# Shaping an antibody Fv against dynein light chain roadblock

A lysine on a helix of the target, dynein light chain roadblock from Fornicata, is where the starting antibody's CDR-H1, CDR-H2 and framework meet. All structures and outcomes here are computed, and none comes from an experiment.

Target: MNDVEATIKRISTHPGVQGLLVLMDDGTVIRSTFDDEMTARYVKLVSSYTVLSRSAIRDIDPTNELNYVRIRSDKREIICIPEGKYFIIAVTSMDAEFKP

Starting design: VH: QVQLVESGGGVVRPGRSLRLSCAASGFRFDYSQMNWVRQAPGKGLEWVAYIDQNGLSKYYRDSVKGRFTISRDDSKNTLYLQMNSLRTEDTAVYYCARLDPPYNYPGKRTPYNGVWGLGTTVTVSS VL: DIVMTQSPLSLSVTPGEPASISCRSSQSVVFDEDVTFLDWYLQKPGHSPQLLIYLASNRASGVPDRFSGSGSGTEYTLKISRVEAEDVGVYYCMQSLEHPPTFGQGTKLEIK

Modelled complex:
Amino acid sequence: MNDVEATIKRISTHPGVQGLLVLMDDGTVIRSTFDDEMTARYVKLVSSYTVLSRSAIRDIDPTNELNYVRIRSDKREIICIPEGKYFIIAVTSMDAEFKP
Amino acid sequence: QVQLVESGGGVVRPGRSLRLSCAASGFRFDYSQMNWVRQAPGKGLEWVAYIDQNGLSKYYRDSVKGRFTISRDDSKNTLYLQMNSLRTEDTAVYYCARLDPPYNYPGKRTPYNGVWGLGTTVTVSS
Amino acid sequence: DIVMTQSPLSLSVTPGEPASISCRSSQSVVFDEDVTFLDWYLQKPGHSPQLLIYLASNRASGVPDRFSGSGSGTEYTLKISRVEAEDVGVYYCMQSLEHPPTFGQGTKLEIK
């Protein structure tokens, strides 16, 4: 089982996870549990927040690194996790206590 | 119909500037990573520049870095390449292209038709 | 940069005969044992490149089934089961795993 498949299985078994994406650093989609339209929407909107957040953390303190970004809305949370060469975007229900 | 159409090529002297445009239609340009690729007369394909779907990540081949600038205007579905300080070795047909493959996941792959424009010719000569 | 090396660089084929083009990369173009970022293009004389095969083995829309792609790791092959006159042109492999994307030198296919 490759690292991407293992990661998808681990996150997908968490209660409240509605879907996930695996991206490369440049926003290229590796895996998605969403259809094409929703994948493109999540990638375009969410990946920019993660790139900017990572840059902000490093600009404030070059010895620091972003662990994750959690965006909470009325209906769901979107968690963006830098992981080596790729990003993981997990979409969870408001009832979930998903830990990155 | 998916289409990319380049324009703005021409014949210029070394040291001059040109701005290439690429009009996109028939697909979600605003969701697409975009590239410029060139081909010198009688030579193979050479990647030039890349821009992501948000315009946040841009990459250039070393020989054009600092002289060329890739940009996009999603409201006009248009990709641009600003070419400054042109050199004779920049002479080529310039293509805009969507090179990124569709994402890979079980049962949800979008049919992929890779997209290249017709090319626009840039000639840099004294 | 990932160097893509094609062989042969020129190929002369009798119509109806098979053809095979190899592409070797200087390092793996497979992401995490999952996605293979290797594409094949055909540039017909006087035309822009057109996609034939994406992600190593998937045919692009409208590409005849006589074209097939295979390979893994650093070695990839494009096969044409029965060459037709319309297949004349220059074939390129390309990797898009790492920036910059890079192309092979091209393989010119001609009819005998």

Numbering runs sequentially along each chain, not by an antibody scheme. Binder residues are marked VH or VL, and unmarked residues are the target's. Each variant is made from, and compared with, the best design so far, called the template.

1. Q: What happens with lysine in place of VH Asn113 (CDR-H3), isoleucine in place of VL Phe31 and threonine in place of VL Val35 (both CDR-L1)? The asparagine has no steady contact, the phenylalanine lies against Met24, Ile30 and Tyr86, and the valine grazes Ile30. A: Predicted binding is improved, and this becomes the template. The lysine forms a salt bridge with Asp36, the isoleucine keeps Ile30 and Tyr86, and the threonine makes no lasting contact. The new charge pair may explain the gain, but no change is tested alone.

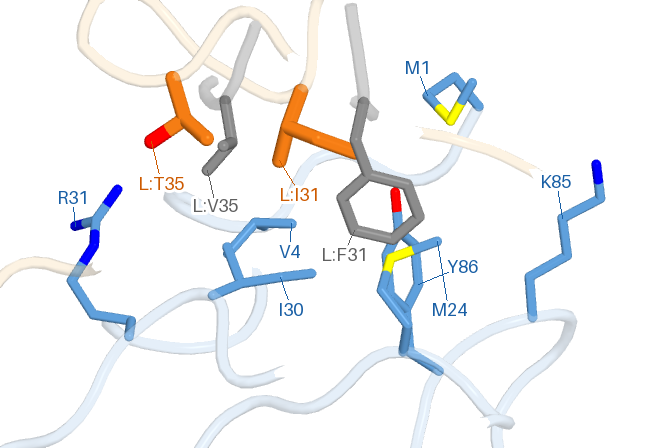
Isoleucine in place of VL Phe31 and threonine in place of VL Val35, with old side chains gray, new ones orange and target residues, including Met24, Ile30 and Tyr86, blue. Dashes in these pictures mark polar contacts in a single prediction; the text goes by what most predictions agree on, which may be fewer bonds.

2. Q: VH Asn54 in CDR-H2 rests on Lys44 and hydrogen-bonds to its backbone. How does aspartate fare in its place? A: It ranks far worse, and no reliable complex emerges. Aspartate cannot donate a hydrogen bond as the amide can, which probably matters beside a backbone carbonyl.

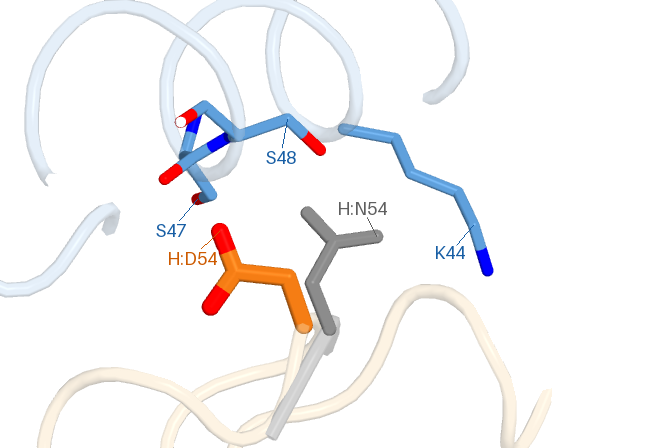
Aspartate in place of VH Asn54, overlaid on the template's pose near Lys44 and Ser48.

3. Q: What about glycine in place of both VH Asp30 (CDR-H1) and VH Pro106 (CDR-H3), with tyrosine in place of VL His99 (CDR-L3)? The aspartate's backbone bonds to Lys44, the proline touches Thr33, and the histidine packs and hydrogen-bonds with Asp26. A: Predicted binding is essentially unchanged, so the template stays. VH Gly30 keeps the Lys44 bond, VH Gly106 pairs backbones with Ser32, and the tyrosine touches Asp26 without the hydrogen bond. Gains and losses may cancel.

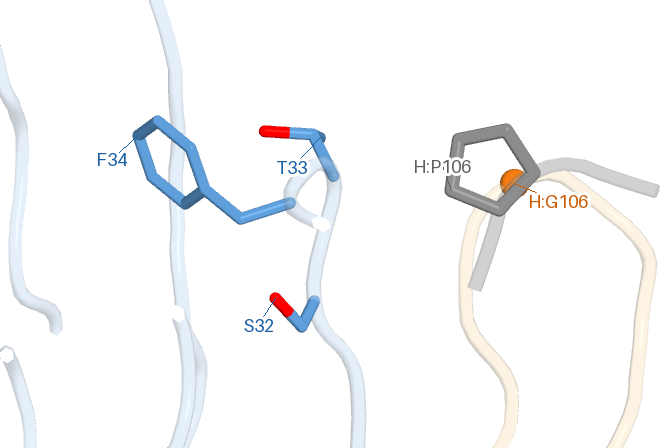
Glycine in place of VH Pro106, beside Ser32, Thr33 and Phe34.

4. Q: What follows from glutamine in place of VH Asp30, phenylalanine in place of VH Tyr103 and serine in place of VH Tyr105? The aspartate's backbone holds Lys44. In CDR-H3, VH Tyr103 covers Val29, Ile30, Ser32 and Thr39 and hydrogen-bonds to Asp36, while VH Tyr105 leans on Asp35. A: Predicted binding is greatly reduced, and the binder's placement is uncertain. Losing one tyrosine's hydroxyl or the other's ring could be responsible, though the changes cannot be separated.

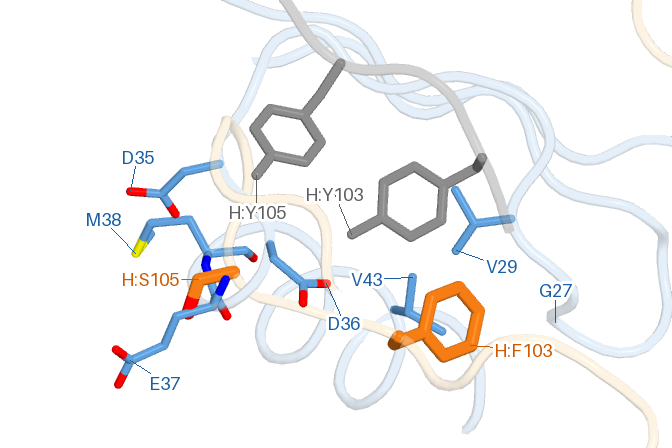
Phenylalanine in place of VH Tyr103 and serine in place of VH Tyr105, overlaid on the template's pose near Val29, Asp35 and Asp36.

5. Q: VH Gln53 in CDR-H2 only brushes Gly27, Val43 and Lys44. What does lysine do in its place? A: The variant ranks far worse, with no dependable pose. A positive charge so near Lys44 is plausibly repelled.

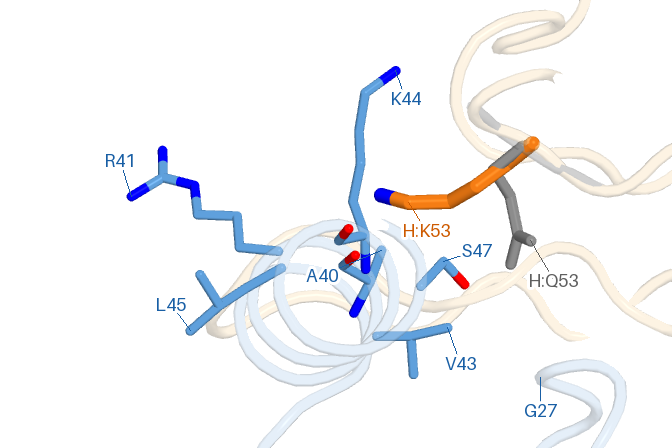
Lysine in place of VH Gln53, overlaid on the template's pose near Gly27, Val43 and Lys44.

6. Q: How does valine fare in place of VH Ser57, a CDR-H2 residue that scarcely reaches Val51? A: It ranks better and is carried forward. Valine packs against Asp26, suggesting that its branched side chain fills space that serine leaves open.

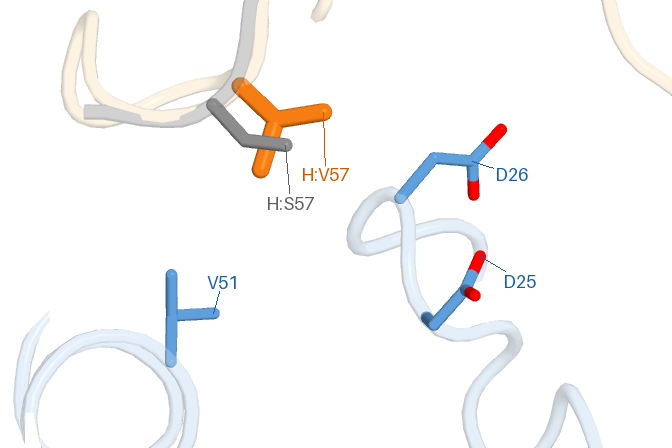
Valine in place of VH Ser57, with Asp25, Asp26 and Val51.

7. Q: What comes of arginine in place of VH Gln33 (CDR-H1), isoleucine in place of VH Leu56 (CDR-H2) and phenylalanine in place of VH Asn104 (CDR-H3)? The glutamine hydrogen-bonds to Thr28 and the Asp26 backbone, the leucine touches Ser48 and Leu52, and the asparagine pairs backbones with Ser32. A: Predicted binding is reduced. Arginine bonds to the Gly27 backbone instead, isoleucine loses Leu52, and phenylalanine merely skims Ser32. Any of the lost contacts could contribute.

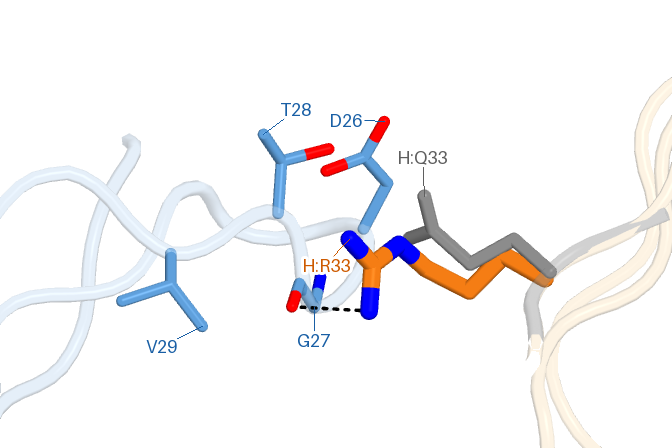
Arginine in place of VH Gln33, beside Asp26, Gly27 and Thr28.

8. Q: What does glycine in place of VH Asp30, whose backbone bonds to Lys44, do alone? A: The ranking is about the same, and the template is kept. The bond persists, presumably because it needs no side chain.

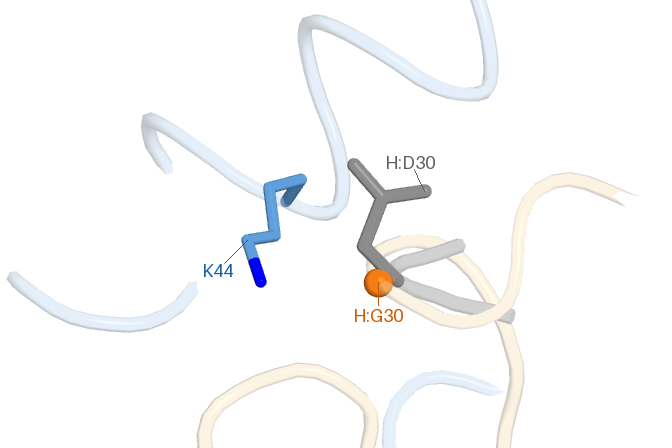
Glycine in place of VH Asp30, next to Lys44.

9. Q: VL His99 lies against Asp26 and hydrogen-bonds to it. What happens with proline in its place? A: Predicted binding is sharply reduced. Proline hardly reaches Asp26. Since the tyrosine in variant 3 also gives up the bond, lost packing or a constrained loop backbone seems the likelier cause.

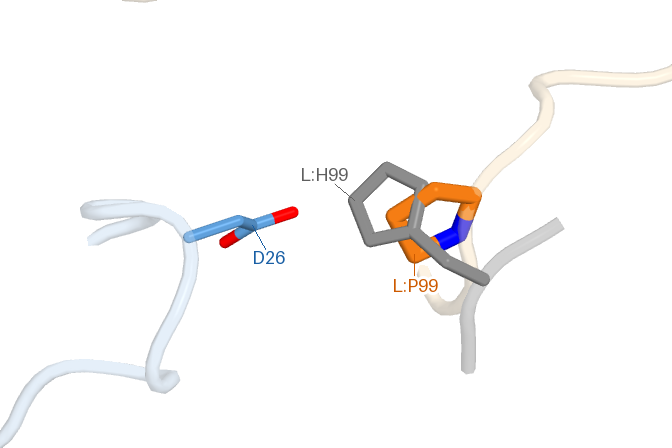
Proline in place of VL His99, next to Asp26.

10. Q: What about tyrosine in place of VH Asn54, which bonds to the Lys44 backbone? A: This ranks far worse, and the complex cannot be modelled with confidence. The ring is probably too large for a spot so close to the helix.

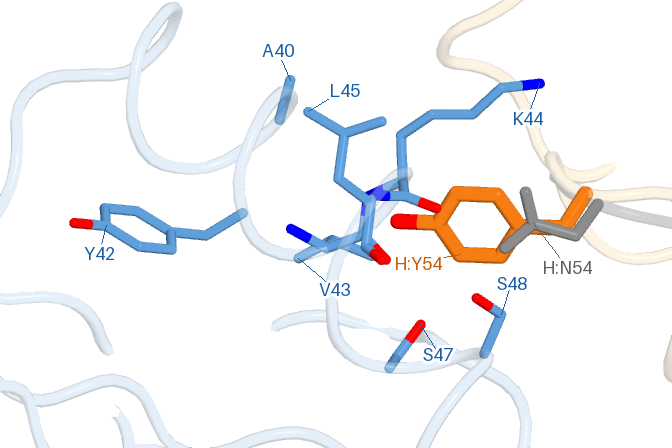
Tyrosine in place of VH Asn54, overlaid on the template's pose near Lys44, Ser47 and Ser48.

11. Q: What if tyrosine in place of VH Asn54 comes with methionine in place of VH Asp30 and lysine in place of VH Tyr105? The asparagine and aspartate bond to Lys44, and VH Tyr105 touches Ser32 and Asp35. A: Predicted binding is greatly reduced, leaving no trustworthy pose. The change at VH Asn54 does as much alone, so little can be learned about the others.

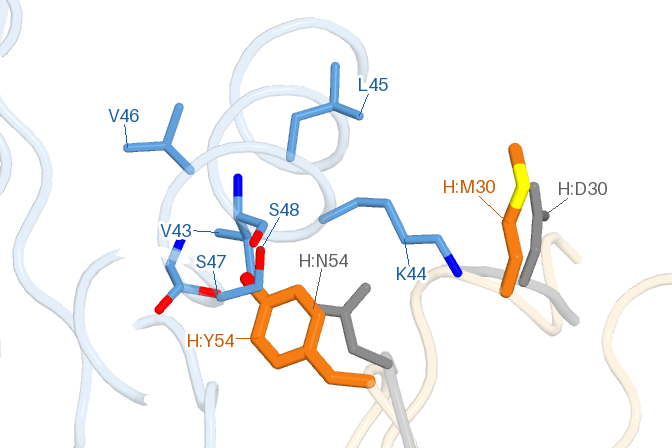
Tyrosine in place of VH Asn54 and methionine in place of VH Asp30, overlaid on the template's pose near Lys44 and Ser48.

12. Q: How does histidine fare in place of VH Asn54, the partner of the Lys44 backbone? A: It ranks far worse, with the pose in doubt. Histidine can donate a hydrogen bond, so the position appears to need asparagine's size and geometry too.

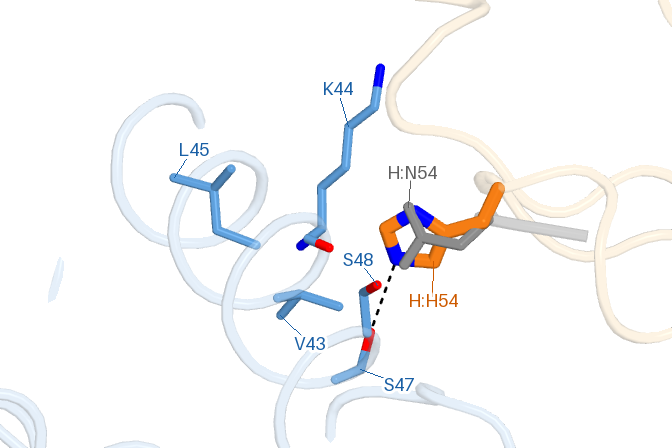
Histidine in place of VH Asn54, with Lys44, Ser47 and Ser48.

13. Q: VL Pro101 in CDR-L3 has no consistent target contact. What does arginine do in its place? A: Predicted binding is improved, and the variant becomes the template. Arginine forms a salt bridge with Asp26, its length and positive charge apparently suiting an acid that proline cannot engage.

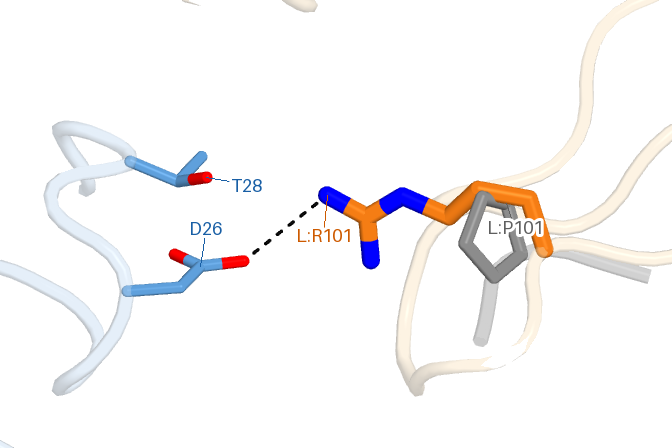
Arginine in place of VL Pro101, with Asp26 and Thr28.

14. Q: What results from tyrosine in place of VH Asn54, leucine in place of VH Tyr103 and isoleucine in place of VL Leu97 (CDR-L3)? The asparagine contacts Lys44 and Ser48, VH Tyr103 covers the Val29 patch and bonds to Asp36, and VL Leu97 grazes Met24 and Lys85. A: The variant ranks far worse and yields no convincing complex. The change at VH Asn54 could account for this by itself.

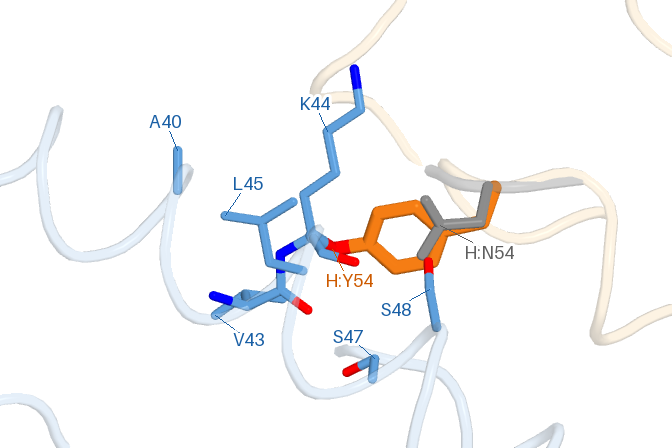
Tyrosine in place of VH Asn54, with Val43, Lys44 and Ser48.

15. Q: VH Tyr103 spans Val29, Ile30, Ser32 and Thr39 and bonds to Asp36. What happens with arginine in its place? A: Predicted binding is reduced. Arginine keeps Val29 and Ile30 and bonds to the Val29 backbone, but loses the rest. VH Asn104, VH Pro106 and VH Lys113 also lose their links to Ser32, Thr33 and Asp36, suggesting that the tyrosine positions the whole loop.

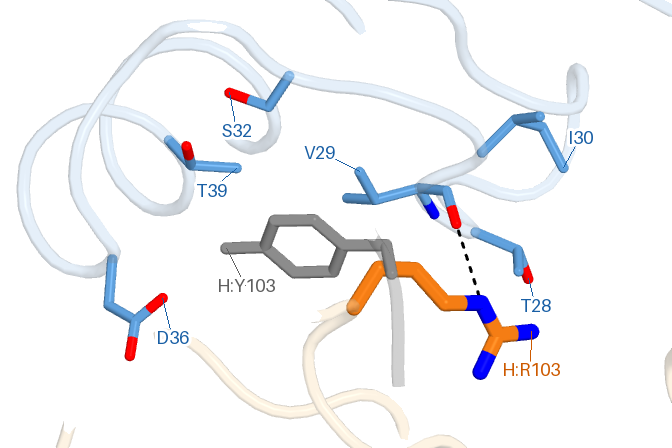
Arginine in place of VH Tyr103, with Val29, Ile30, Ser32 and Asp36.

The best design is variant 13, which ranks far better than the start. It carries VH Val57, VH Lys113, VL Ile31, VL Thr35 and VL Arg101.

Final design: VH: QVQLVESGGGVVRPGRSLRLSCAASGFRFDYSQMNWVRQAPGKGLEWVAYIDQNGLVKYYRDSVKGRFTISRDDSKNTLYLQMNSLRTEDTAVYYCARLDPPYNYPGKRTPYKGVWGLGTTVTVSS VL: DIVMTQSPLSLSVTPGEPASISCRSSQSVVIDEDTTFLDWYLQKPGHSPQLLIYLASNRASGVPDRFSGSGSGTEYTLKISRVEAEDVGVYYCMQSLEHPRTFGQGTKLEIK

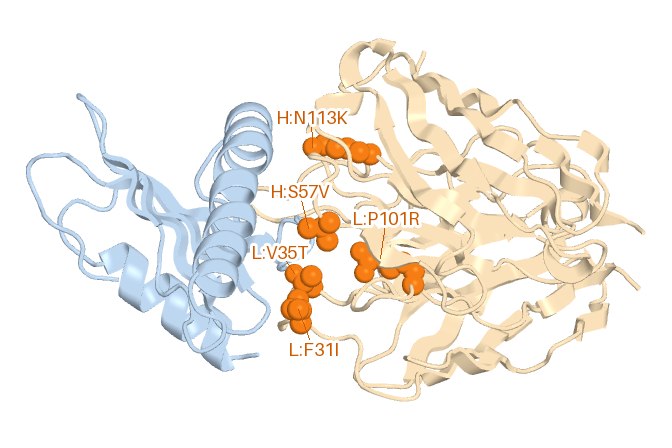
The final complex, with the target pale blue, the binder pale orange and side chains that differ from the start as orange spheres.

For this target, the predictions favor neutral amides at VH Gln53 and VH Asn54 against the Lys44 helix, and an aromatic ring with a hydroxyl at VH Tyr103, reaching from Val29 to Asp36. Around Asp26 they favor compact packing from VH Val57, a side chain that stays in contact at VL His99, and a long positive one at VL Arg101. VH Lys113 opposite Asp36 fits the same charge pairing, although it is never tested alone. VH Asp30 seems to need only its backbone. The predictions argue against aspartate or aromatic rings in place of VH Asn54, lysine in place of VH Gln53, arginine in place of VH Tyr103 and proline in place of VL His99. Positive charge appears useful where it reaches a target acid without displacing an existing contact.